# Substitutions in a nanobody designed against a 4'-phosphopantetheinyl transferase

The surface that the nanobody covered was largely a run of strands, with hydrophobic side chains in the middle and acidic ones around the rim. It belonged to a 4'-phosphopantetheinyl transferase from Bacilli, of which the sequence here may be a single domain. All structures and binding effects that follow were predicted by computer and should not be taken as experimental results.

Target: MVEEAIELLKQQTGIATKAEDWGEESVTLGSYEVDPDTIPVGIELPSFVLATMYLYMANQQEFVVYFLEDSFTHQSIAKGLLVDGKLVWSAV

Starting nanobody: QVQLQESGGGLVQAGGSLRLSCAASGNIRGILYMGWYRQAPGKEREFVAGIAGSKPFYADSVKGRFTISRDNAKNTVYLQMNSLKPEDTAVYYCAAKIFLHSSNYWGQGTQVTVSS

A model of the two together, with the target as the first chain:
């Protein structure tokens, strides 16, 4: 999981990091708590999602890599990169 | 809704110390990041320090002088500011983020003034 965040950040920004550079948290969210502008367009979310999120801060910028899955089935829904809160890359 | 209550600002001589506190209350489920930002007159707001999980982050300008910590039982973050410089003079804002949410929560700010 953190290894995917490391690779994604490097691919999208050229910034190299190590696992210890990232903060990690996970939380179950209701679909109503997820901003549609932070996920791929047109996705239908189940009622509850498990969000696993990795944060890296450097050079006055905030990088968040997230992985969403169905909270009940654990099926992968989406993943993405937010830079200063804006979605810059995502995949289903 | 989340409320952030800041305290600990004030006037201090260069080389001195201050400790800022920010207590979060309300619907705090989902807050995974808390941090401090500052804005001096005529300048843009800048990141100072933040904490996500157990991982602290610092701006280069404050590394080695400032320490962020969190008390999860009190939903409070602290910023210990040592070796203060006049350049640290600013309004300090506490921020909290709920991941994948468009809105951030901000405190009202607390003034820190470092005299030479």
């Amino acid at each position: 999981m953190v290894e995917e965040a490391i690779e994604l950040l490097k691919q999208q920004t050229g910034i190299a990091t190590k696992a210890e550079d990232w903060g990690e948290e996970s939380v179950t969210l209701g679909s109503y708590e997820v901003d549609p502008d932070t996920i791929p367009v047109g996705i239908e979310l189940p009622s509850f999602v498990l969000a696993t999120m990795y944060l890296y801060m450097a050079n006055q910028q905030e990088f968040v890599v997230y992985f969403l899955e169905d909270s009940f089935t654990h099926q992968s829904i989406a993943k993405g990169l937010l830079v200063d809160g804006k979605l810059v890359w995502s995949a289903v | 809704q989340v409320q952030l209550q800041e305290s600990g600002g004030g006037l201090v001589q260069a080389g001195g110390s201050l400790r800022l506190s920010c207590a979060a209350s309300g619907n705090i489920r989902g807050i995974l990041y808390m941090g401090w930002y500052r804005q001096a007159p005529g300048k843009e707001r800048e990141f100072v320090a933040g904490i996500a999980g157990s991982k602290p982050f610092y701006a280069d300008s404050v590394k080695g002088r400032f320490t962020i910590s969190r008390d999860n039982a009190k939903n409070t973050v602290y910023l210990q500011m040592n070796s203060l410089k006049p350049e640290d003079t600013a309004v300090y804002y506490c921020a909290a983020k709920i991941f994948l949410h468009s809105s951030n929560y901000w405190g009202q700010g607390t003034q820190v003034t470092v005299s030479s």

Residues are numbered sequentially along each chain, not by an antibody scheme. Every substitution was in the binder, and each mutant was built from and compared with the best design so far.

Mutant 1. We begin in CDR2, with K55M and F57N. The binder's Lys55 had hydrogen-bonded to the backbone of target Glu20 and lain along Asp21, Trp22 and Gly23, while its Phe57 rested on target Leu55, Tyr56 and Met57. The modeled complex suggested that the pair greatly loosened binding. The new methionine kept only target Asp21, and the asparagine only target Met57, with a hydrogen bond to its backbone. That bond probably could not repay the lost packing, so the starting design stayed.

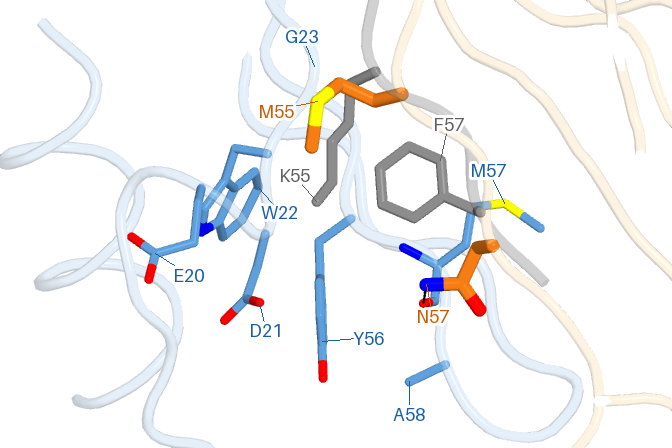
K55M and F57N, with old side chains in gray, new ones in orange, and target residues including Glu20, Trp22 and Met57 in blue. Only one of the repeated predictions is pictured each time, with dashes for its possible hydrogen bonds; only those that persist from model to model count as bonds in the text.

Mutant 2. F57E replaced the same ring, and S102N changed a CDR3 serine that lay against target Asp35. Together they were predicted to strongly disfavor binding. No reliable pose emerged, so there were no contacts to interpret, though a carboxylate would seem ill suited to a greasy patch with an acidic rim.

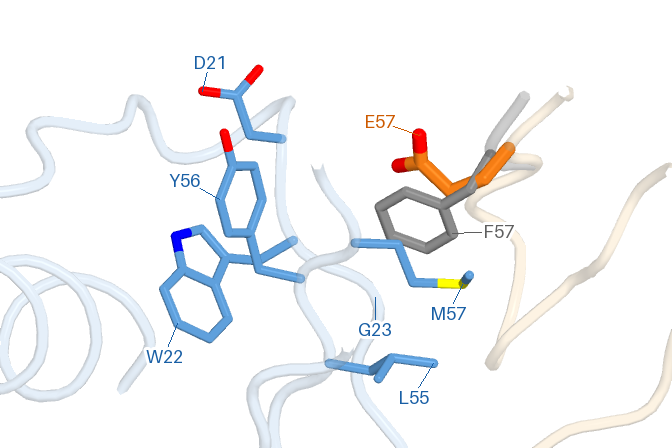
F57E beside target Leu55, Tyr56 and Met57.

Mutant 3. R29E and G30M in CDR1 came with F57H. The binder's Arg29 had formed a salt bridge with target Glu33 and a hydrogen bond to the Thr28 backbone, whereas its Gly30 only grazed target Val27. What these produced, in the prediction, was much weaker binding. Glu29 lost the arginine's bonds, although Met30 reached target Leu29 and Glu33, and His57 kept the old ring's partners and bonded to the target's Asp21 backbone. Reversing a charge near Glu33 was one plausible cost.

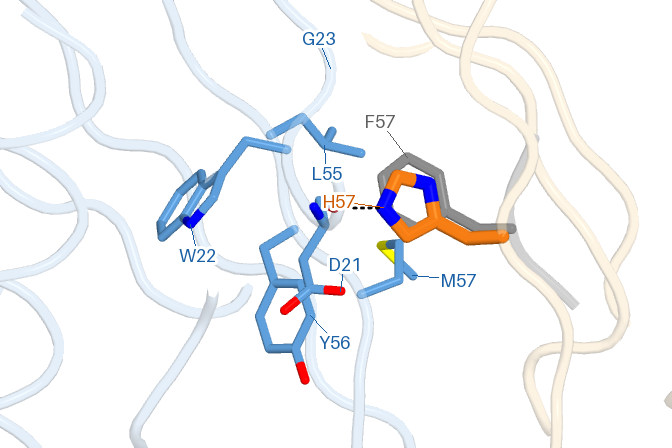
F57H with target Asp21, Leu55, Tyr56 and Met57.

Mutant 4. F57H returned, with K97R and F99Y in CDR3. The binder's Lys97 had been paired with target Glu62, and its Phe99 sat on target Met53 and Val64. Predicted binding was sharply diminished. Arg97 kept the salt bridge, Tyr99 hydrogen-bonded to target Glu25, and His57 again bonded to the target's Asp21 backbone but left Leu55. The contacts did not clearly explain so large a drop.

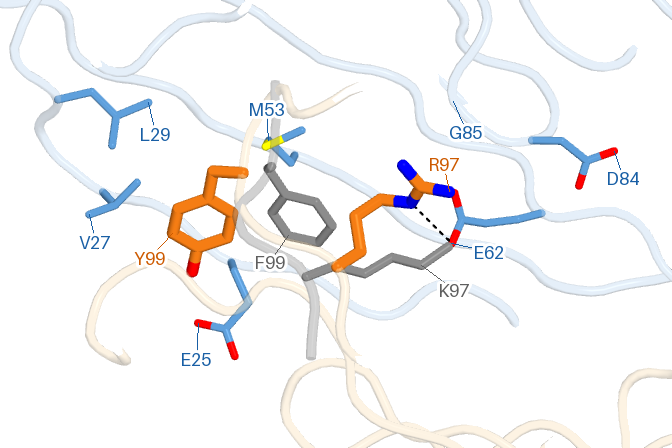
F99Y and K97R among target Glu25, Val27, Met53 and Glu62.

Mutant 5. R29N replaced the arginine paired with target Glu33, and F57Y added a hydroxyl to the ring on target Leu55, Tyr56 and Met57. The model suggested far looser binding. Tyr57 kept its packing and added hydrogen bonds to the target backbone, while Asn29 only skimmed the surface. The missing salt bridge may have mattered, or the hydroxyl may have been costly to bury.

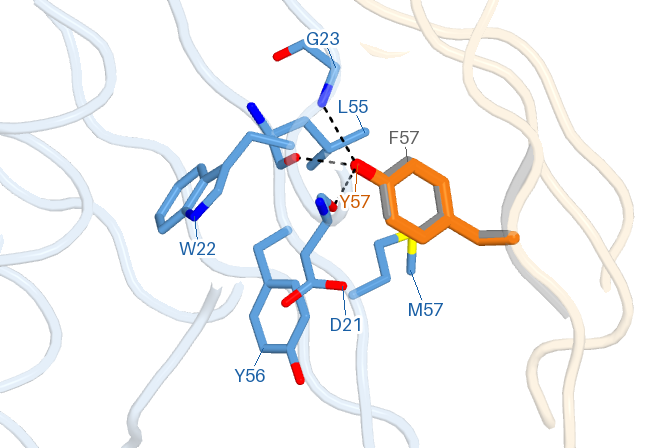
F57Y with target Asp21, Gly23, Leu55 and Met57.

Mutant 6. K55H, F57G and S102Q altered the binder side chains that met target Glu20 to Gly23, Leu55 to Met57, and Asp35, respectively. The set was predicted to disfavor binding heavily, and the binder could not be placed with confidence. Glycine presumably left the hydrophobic patch uncovered. The starting design remained the best design so far.

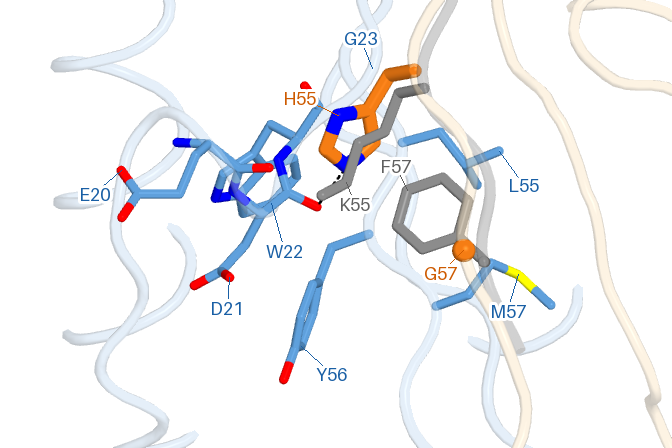
K55H and F57G near target Glu20, Trp22, Leu55 and Met57.

Mutant 7. G30I added a side chain where the binder had only brushed target Val27, and F99M replaced the ring on target Met53 and Val64. The predicted product was tighter binding. Ile30 leaned on target Leu29, and Met99 lay across target Glu25, Val27 and Met53. The binder's Tyr33 also gained a hydrogen bond to target Glu62. A flexible methionine may have settled onto the strands more easily than a ring, though either substitution could have been responsible. Both were carried forward.

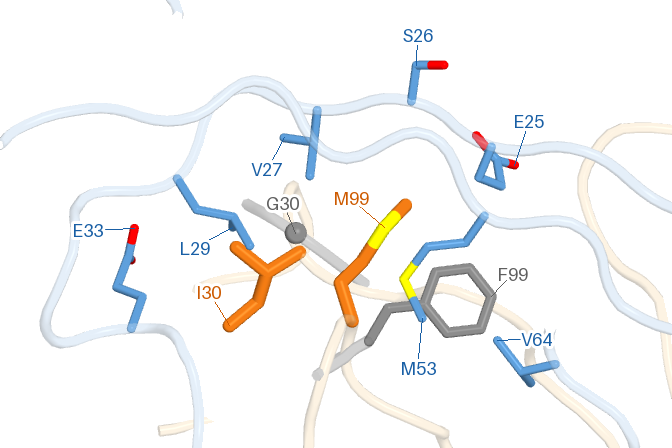
F99M and G30I with target Glu25, Val27, Leu29 and Met53.

Mutant 8. Next came A52L and G53D in CDR2, with L100F in CDR3. The binder's Ala52 had touched target Leu55, and its Gly53 backbone bonded to target Glu25. Its Leu100 sat among target Val34, Met53, Tyr66 and Leu68, with a backbone-to-backbone hydrogen bond to Asp35. Computed binding was enhanced. Leu52 extended to target Gly23, and Phe100 added target Leu29 and Ala51 to the leucine's partners, while Asp53 made no lasting contact. Fuller hydrophobic coverage was the likely reason, and all three were carried forward.

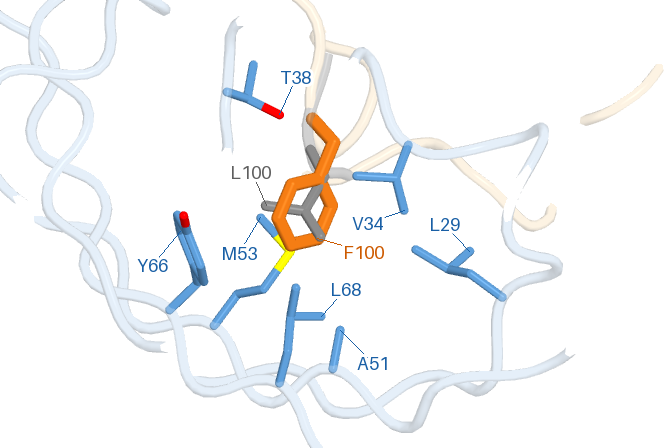
L100F among target Leu29, Val34, Ala51, Met53, Tyr66 and Leu68.

Mutant 9. L52V shortened the leucine on target Gly23 and Leu55. S54E and S102A replaced serines, the first with no stable contact and the second just reaching target Asp84 and Gly85. The modeled complex suggested looser binding, so mutant 8 stayed. Val52 kept the leucine's partners and added target Glu24, but the binder's Lys55 left target Trp22. Glu54 found no partner and Ala102 hardly any. The shorter valine may have shifted CDR2, or the added negative charge may have been unwelcome.

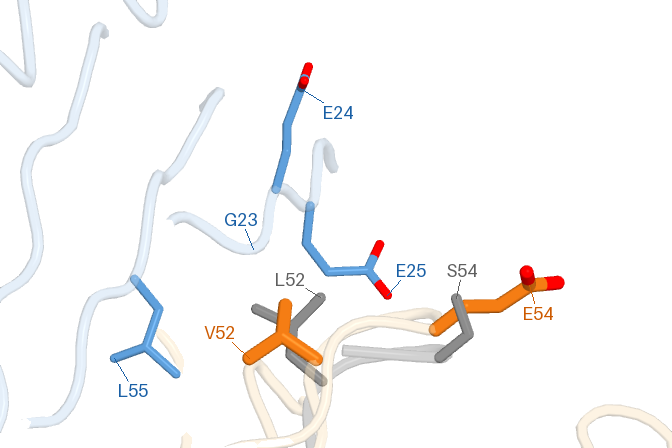
L52V and S54E near target Gly23, Glu24, Glu25 and Leu55.

Mutant 10. L52V was now paired with M99F, replacing the methionine on target Val27 and Met53. The pair was predicted to disfavor binding. Phe99 spread onto target Glu25 and Ser26, but the binder's Lys55 again left target Trp22, and its Asp53 came close to the like-charged target Glu25. Touching more residues did not seem to mean fitting better.

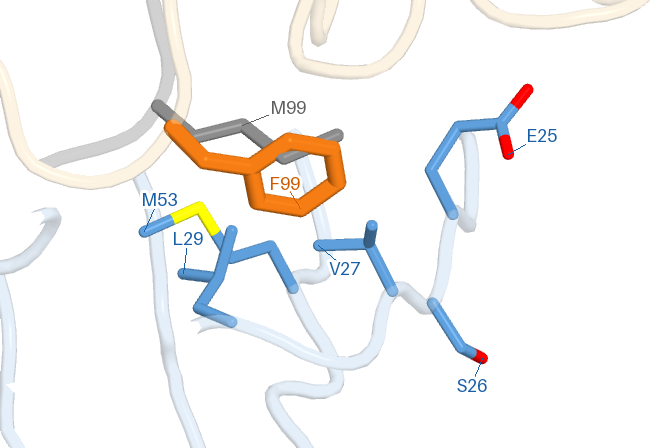
M99F over target Glu25, Ser26, Val27 and Met53.

Mutant 11. Y33S and H101Q accompanied L52V. In CDR1, the binder's Tyr33 had packed against target Leu55, Met57 and Glu62, hydrogen-bonding to the last, while in CDR3 its His101 only grazed target Thr38 and Gly85. The computed result was weaker binding. Ser33 scarcely reached the target, Gln101 stayed peripheral, and the contact with target Trp22 was lost again. Serine had a hydroxyl but probably lacked the reach to use it.

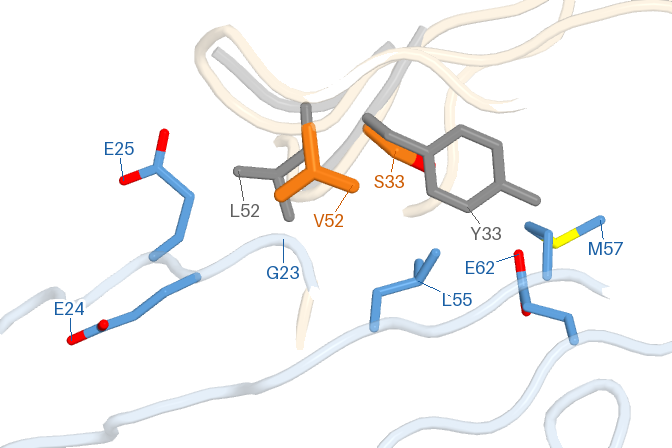
L52V and Y33S with target Gly23, Leu55, Met57 and Glu62.

Mutant 12. F100L restored leucine to the hydrophobic pocket around target Met53, Tyr66 and Leu68, and H101Q replaced the lightly engaged histidine beside it. Predicted binding was roughly preserved. Leu100 gave up target Leu29 and Ala51, but its backbone bonded to target Thr38, and Gln101 bonded to the target's Glu33 backbone. Either these bonds offset the lost packing, or leucine filled the pocket well enough. Mutant 8 remained the best design so far.

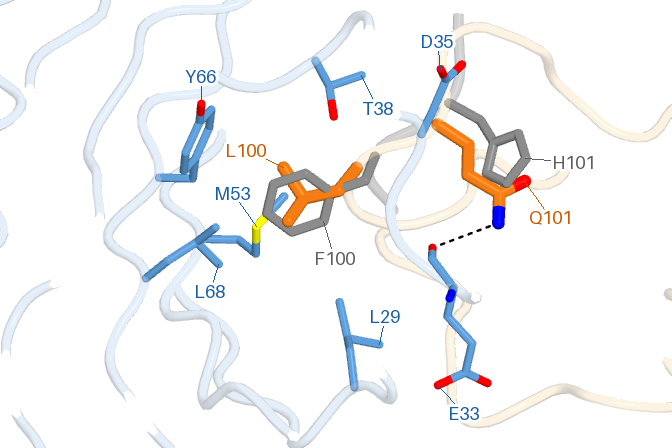
F100L and H101Q with target Glu33, Thr38, Met53, Tyr66 and Leu68.

Mutant 13. F100T replaced the same pocket-filling ring, and S102Q the serine at the edge of target Asp84 and Gly85. The model suggested that they loosened binding. Thr100 hydrogen-bonded to target Glu33, Asp35 and Thr38, and Gln102 lay against target Thr38 and Gly85, but position 100 no longer packed in the pocket. Polar bonds, for which water competes, were apparently a poor exchange for buried hydrophobic surface.

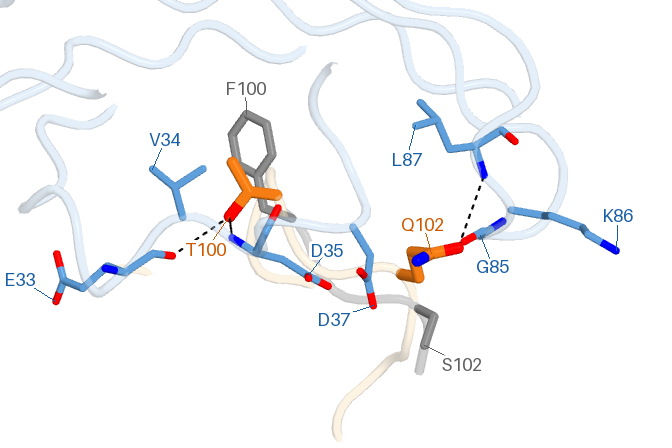
F100T and S102Q near target Glu33, Val34, Asp35 and Gly85.

Mutant 14. I30T, L32M and Y33R all fell in CDR1. The binder's Ile30 by now only brushed target Leu29 and Glu33, its Leu32 touched target Met53, and its Tyr33 spanned target Leu55, Met57 and Glu62. The trio was predicted to disfavor binding. Thr30 remained marginal, Met32 added target Val64, and Arg33 kept target Leu55 and Met57 while forming a salt bridge with Glu62. These contacts offered no clear explanation.

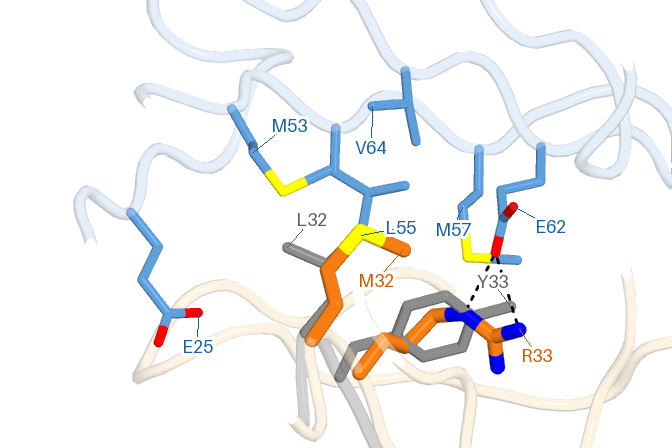
Y33R and L32M with target Met53, Leu55, Glu62 and Val64.

Mutant 15. Y33A, L52A and F100S shortened two binder side chains that met target Leu55 and the one in the pocket. What they produced was weaker predicted binding. Ala52 still touched target Gly23 and Leu55, but Ala33 made only glancing contact, and Ser100 packed against target Asp35 alone. Lost hydrophobic burial was the probable cause.

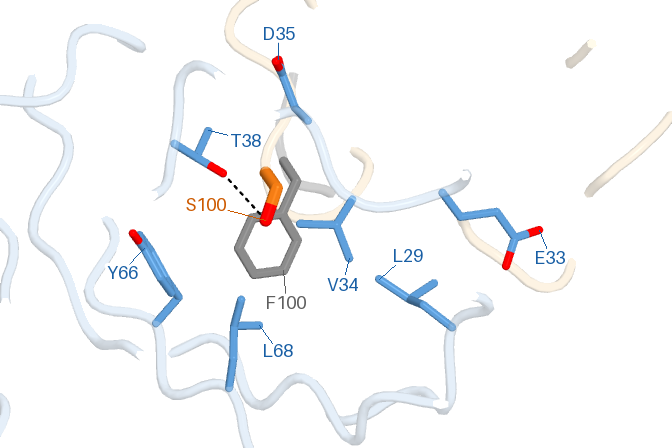
F100S beside target Val34, Asp35, Tyr66 and Leu68.

Mutant 16. F57H and F100W exchanged the ring on target Leu55, Tyr56 and Met57 and the ring in the pocket. Modeled binding was greatly diminished. Trp100 kept the pocket contacts but traded the backbone bond with target Asp35 for a hydrogen bond to Thr38. His57 held only target Met57, and the binder's Tyr33 lost target Glu62. Earlier mutants cast suspicion on histidine, though tryptophan's bulk may also have displaced the binder.

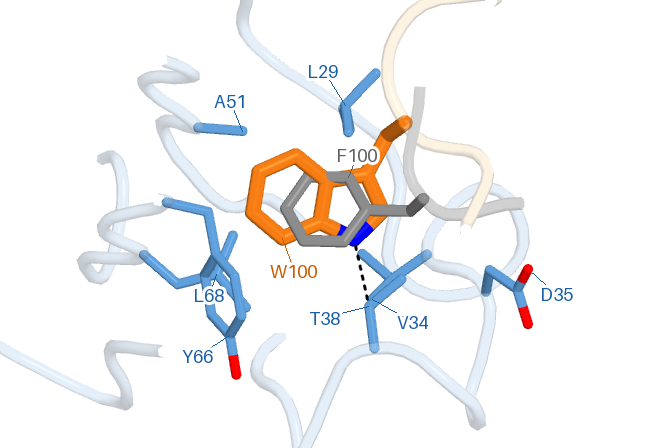
F100W among target Leu29, Asp35, Thr38, Tyr66 and Leu68.

Mutant 17. L52A and M99F restored the starting residues at the positions facing target Gly23 and Leu55, and Val27 and Met53, respectively. The modeled complex suggested looser binding. Ala52 hardly reached the target, while Phe99 added target Glu25, and the binder's Asp53 both bonded to that glutamate through its backbone and approached its charge. As in mutant 10, leucine and methionine seemed the better-fitting pair.

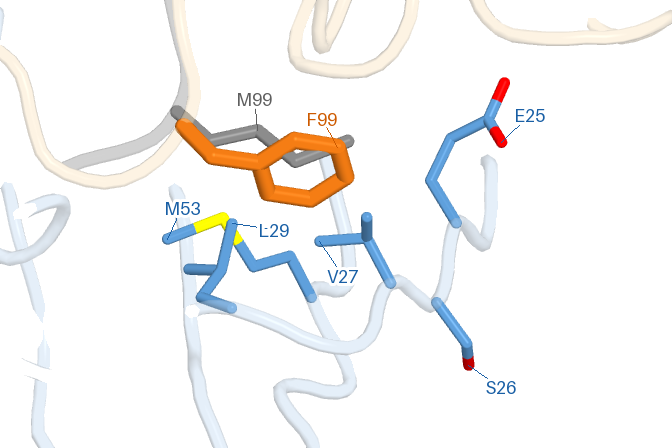
M99F with target Glu25, Val27 and Met53.

Mutant 18. K97V replaced the lysine paired with target Glu62, and M99P the methionine on target Val27 and Met53. They were predicted to strongly disfavor binding. Val97 could form no salt bridge, Pro99 kept only target Met53, and the binder's framework Phe47 lost its backbone bond to target Gln60. The missing charge probably hurt, and proline may also have distorted CDR3.

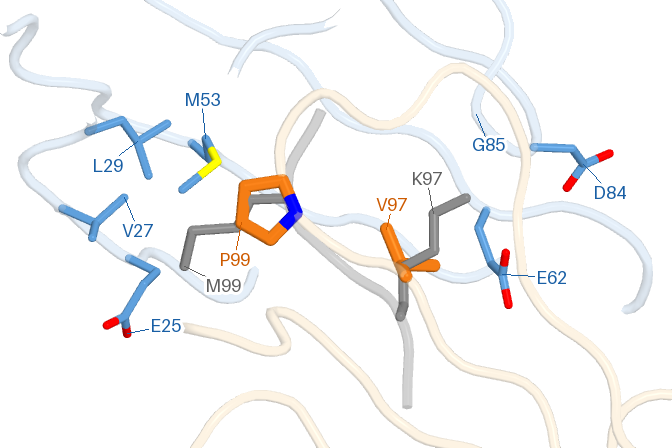
M99P and K97V with target Val27, Met53 and Glu62.

Mutant 19. L52A, K97L and F100S changed the binder's contacts with target Gly23 and Leu55, with Glu62, and with the pocket. The prediction was much weaker binding. Ala52 kept only target Leu55, Leu97 touched target Glu62 without balancing its charge, and Ser100 left the pocket unfilled. Mutant 15 shared L52A and F100S yet lost less, which pointed toward the salt bridge, although that mutant also carried Y33A.

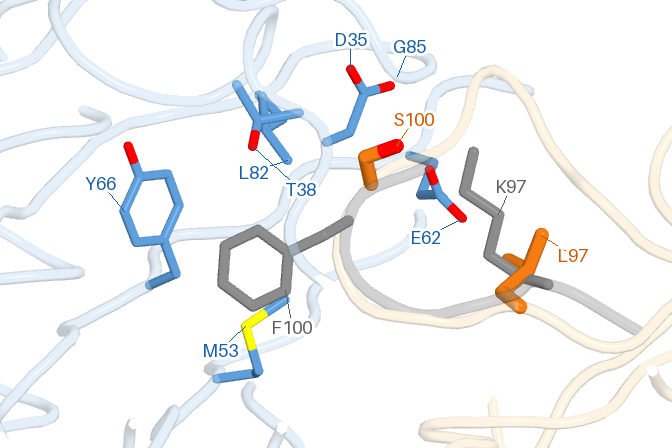
F100S and K97L near target Asp35, Met53, Glu62 and Tyr66.

The best design overall was mutant 8, carrying G30I, A52L, G53D, F99M and L100F. It was predicted to bind better than the starting nanobody, with a confidently modeled interface.

Final nanobody: QVQLQESGGGLVQAGGSLRLSCAASGNIRIILYMGWYRQAPGKEREFVAGILDSKPFYADSVKGRFTISRDNAKNTVYLQMNSLKPEDTAVYYCAAKIMFHSSNYWGQGTQVTVSS

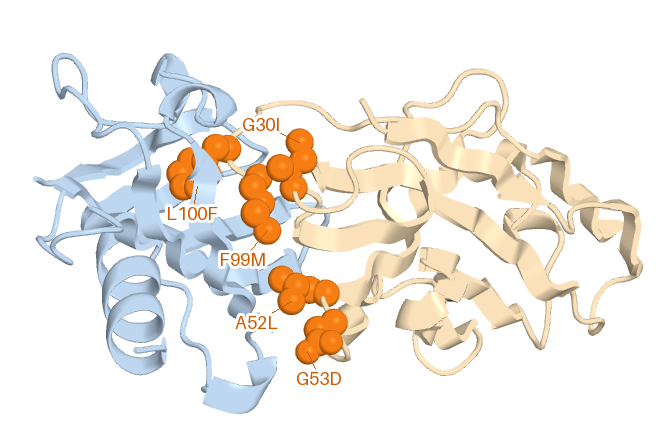
The final complex, with the target in pale blue, the binder in pale orange, and side chains that differ from the start as orange spheres.

So what did this target want? No substitution was tested alone, but the predictions favored hydrophobic cover over the middle of the strands. That meant binder Phe57 on target Leu55, Tyr56 and Met57, and phenylalanine or leucine at binder position 100, in the pocket by target Met53, Tyr66 and Leu68. They also favored the binder's Leu52 together with Met99, and its Tyr33 reaching from target Leu55 to Glu62. The binder's Leu32 and Phe47 completed this cover, while the separate worth of its Ile30 and Asp53 stayed unknown.

At the acidic rim, the predictions favored keeping binder Arg29 against target Glu33, binder Lys97 against target Glu62, and binder Lys55 along target Glu20 to Gly23. They argued against losing those positive charges, against small residues at binder position 33, and against small polar ones at position 100. Every mutant that replaced Phe57, even with tyrosine, fared far worse in the models, and new hydrogen bonds rarely made up for lost hydrophobic packing.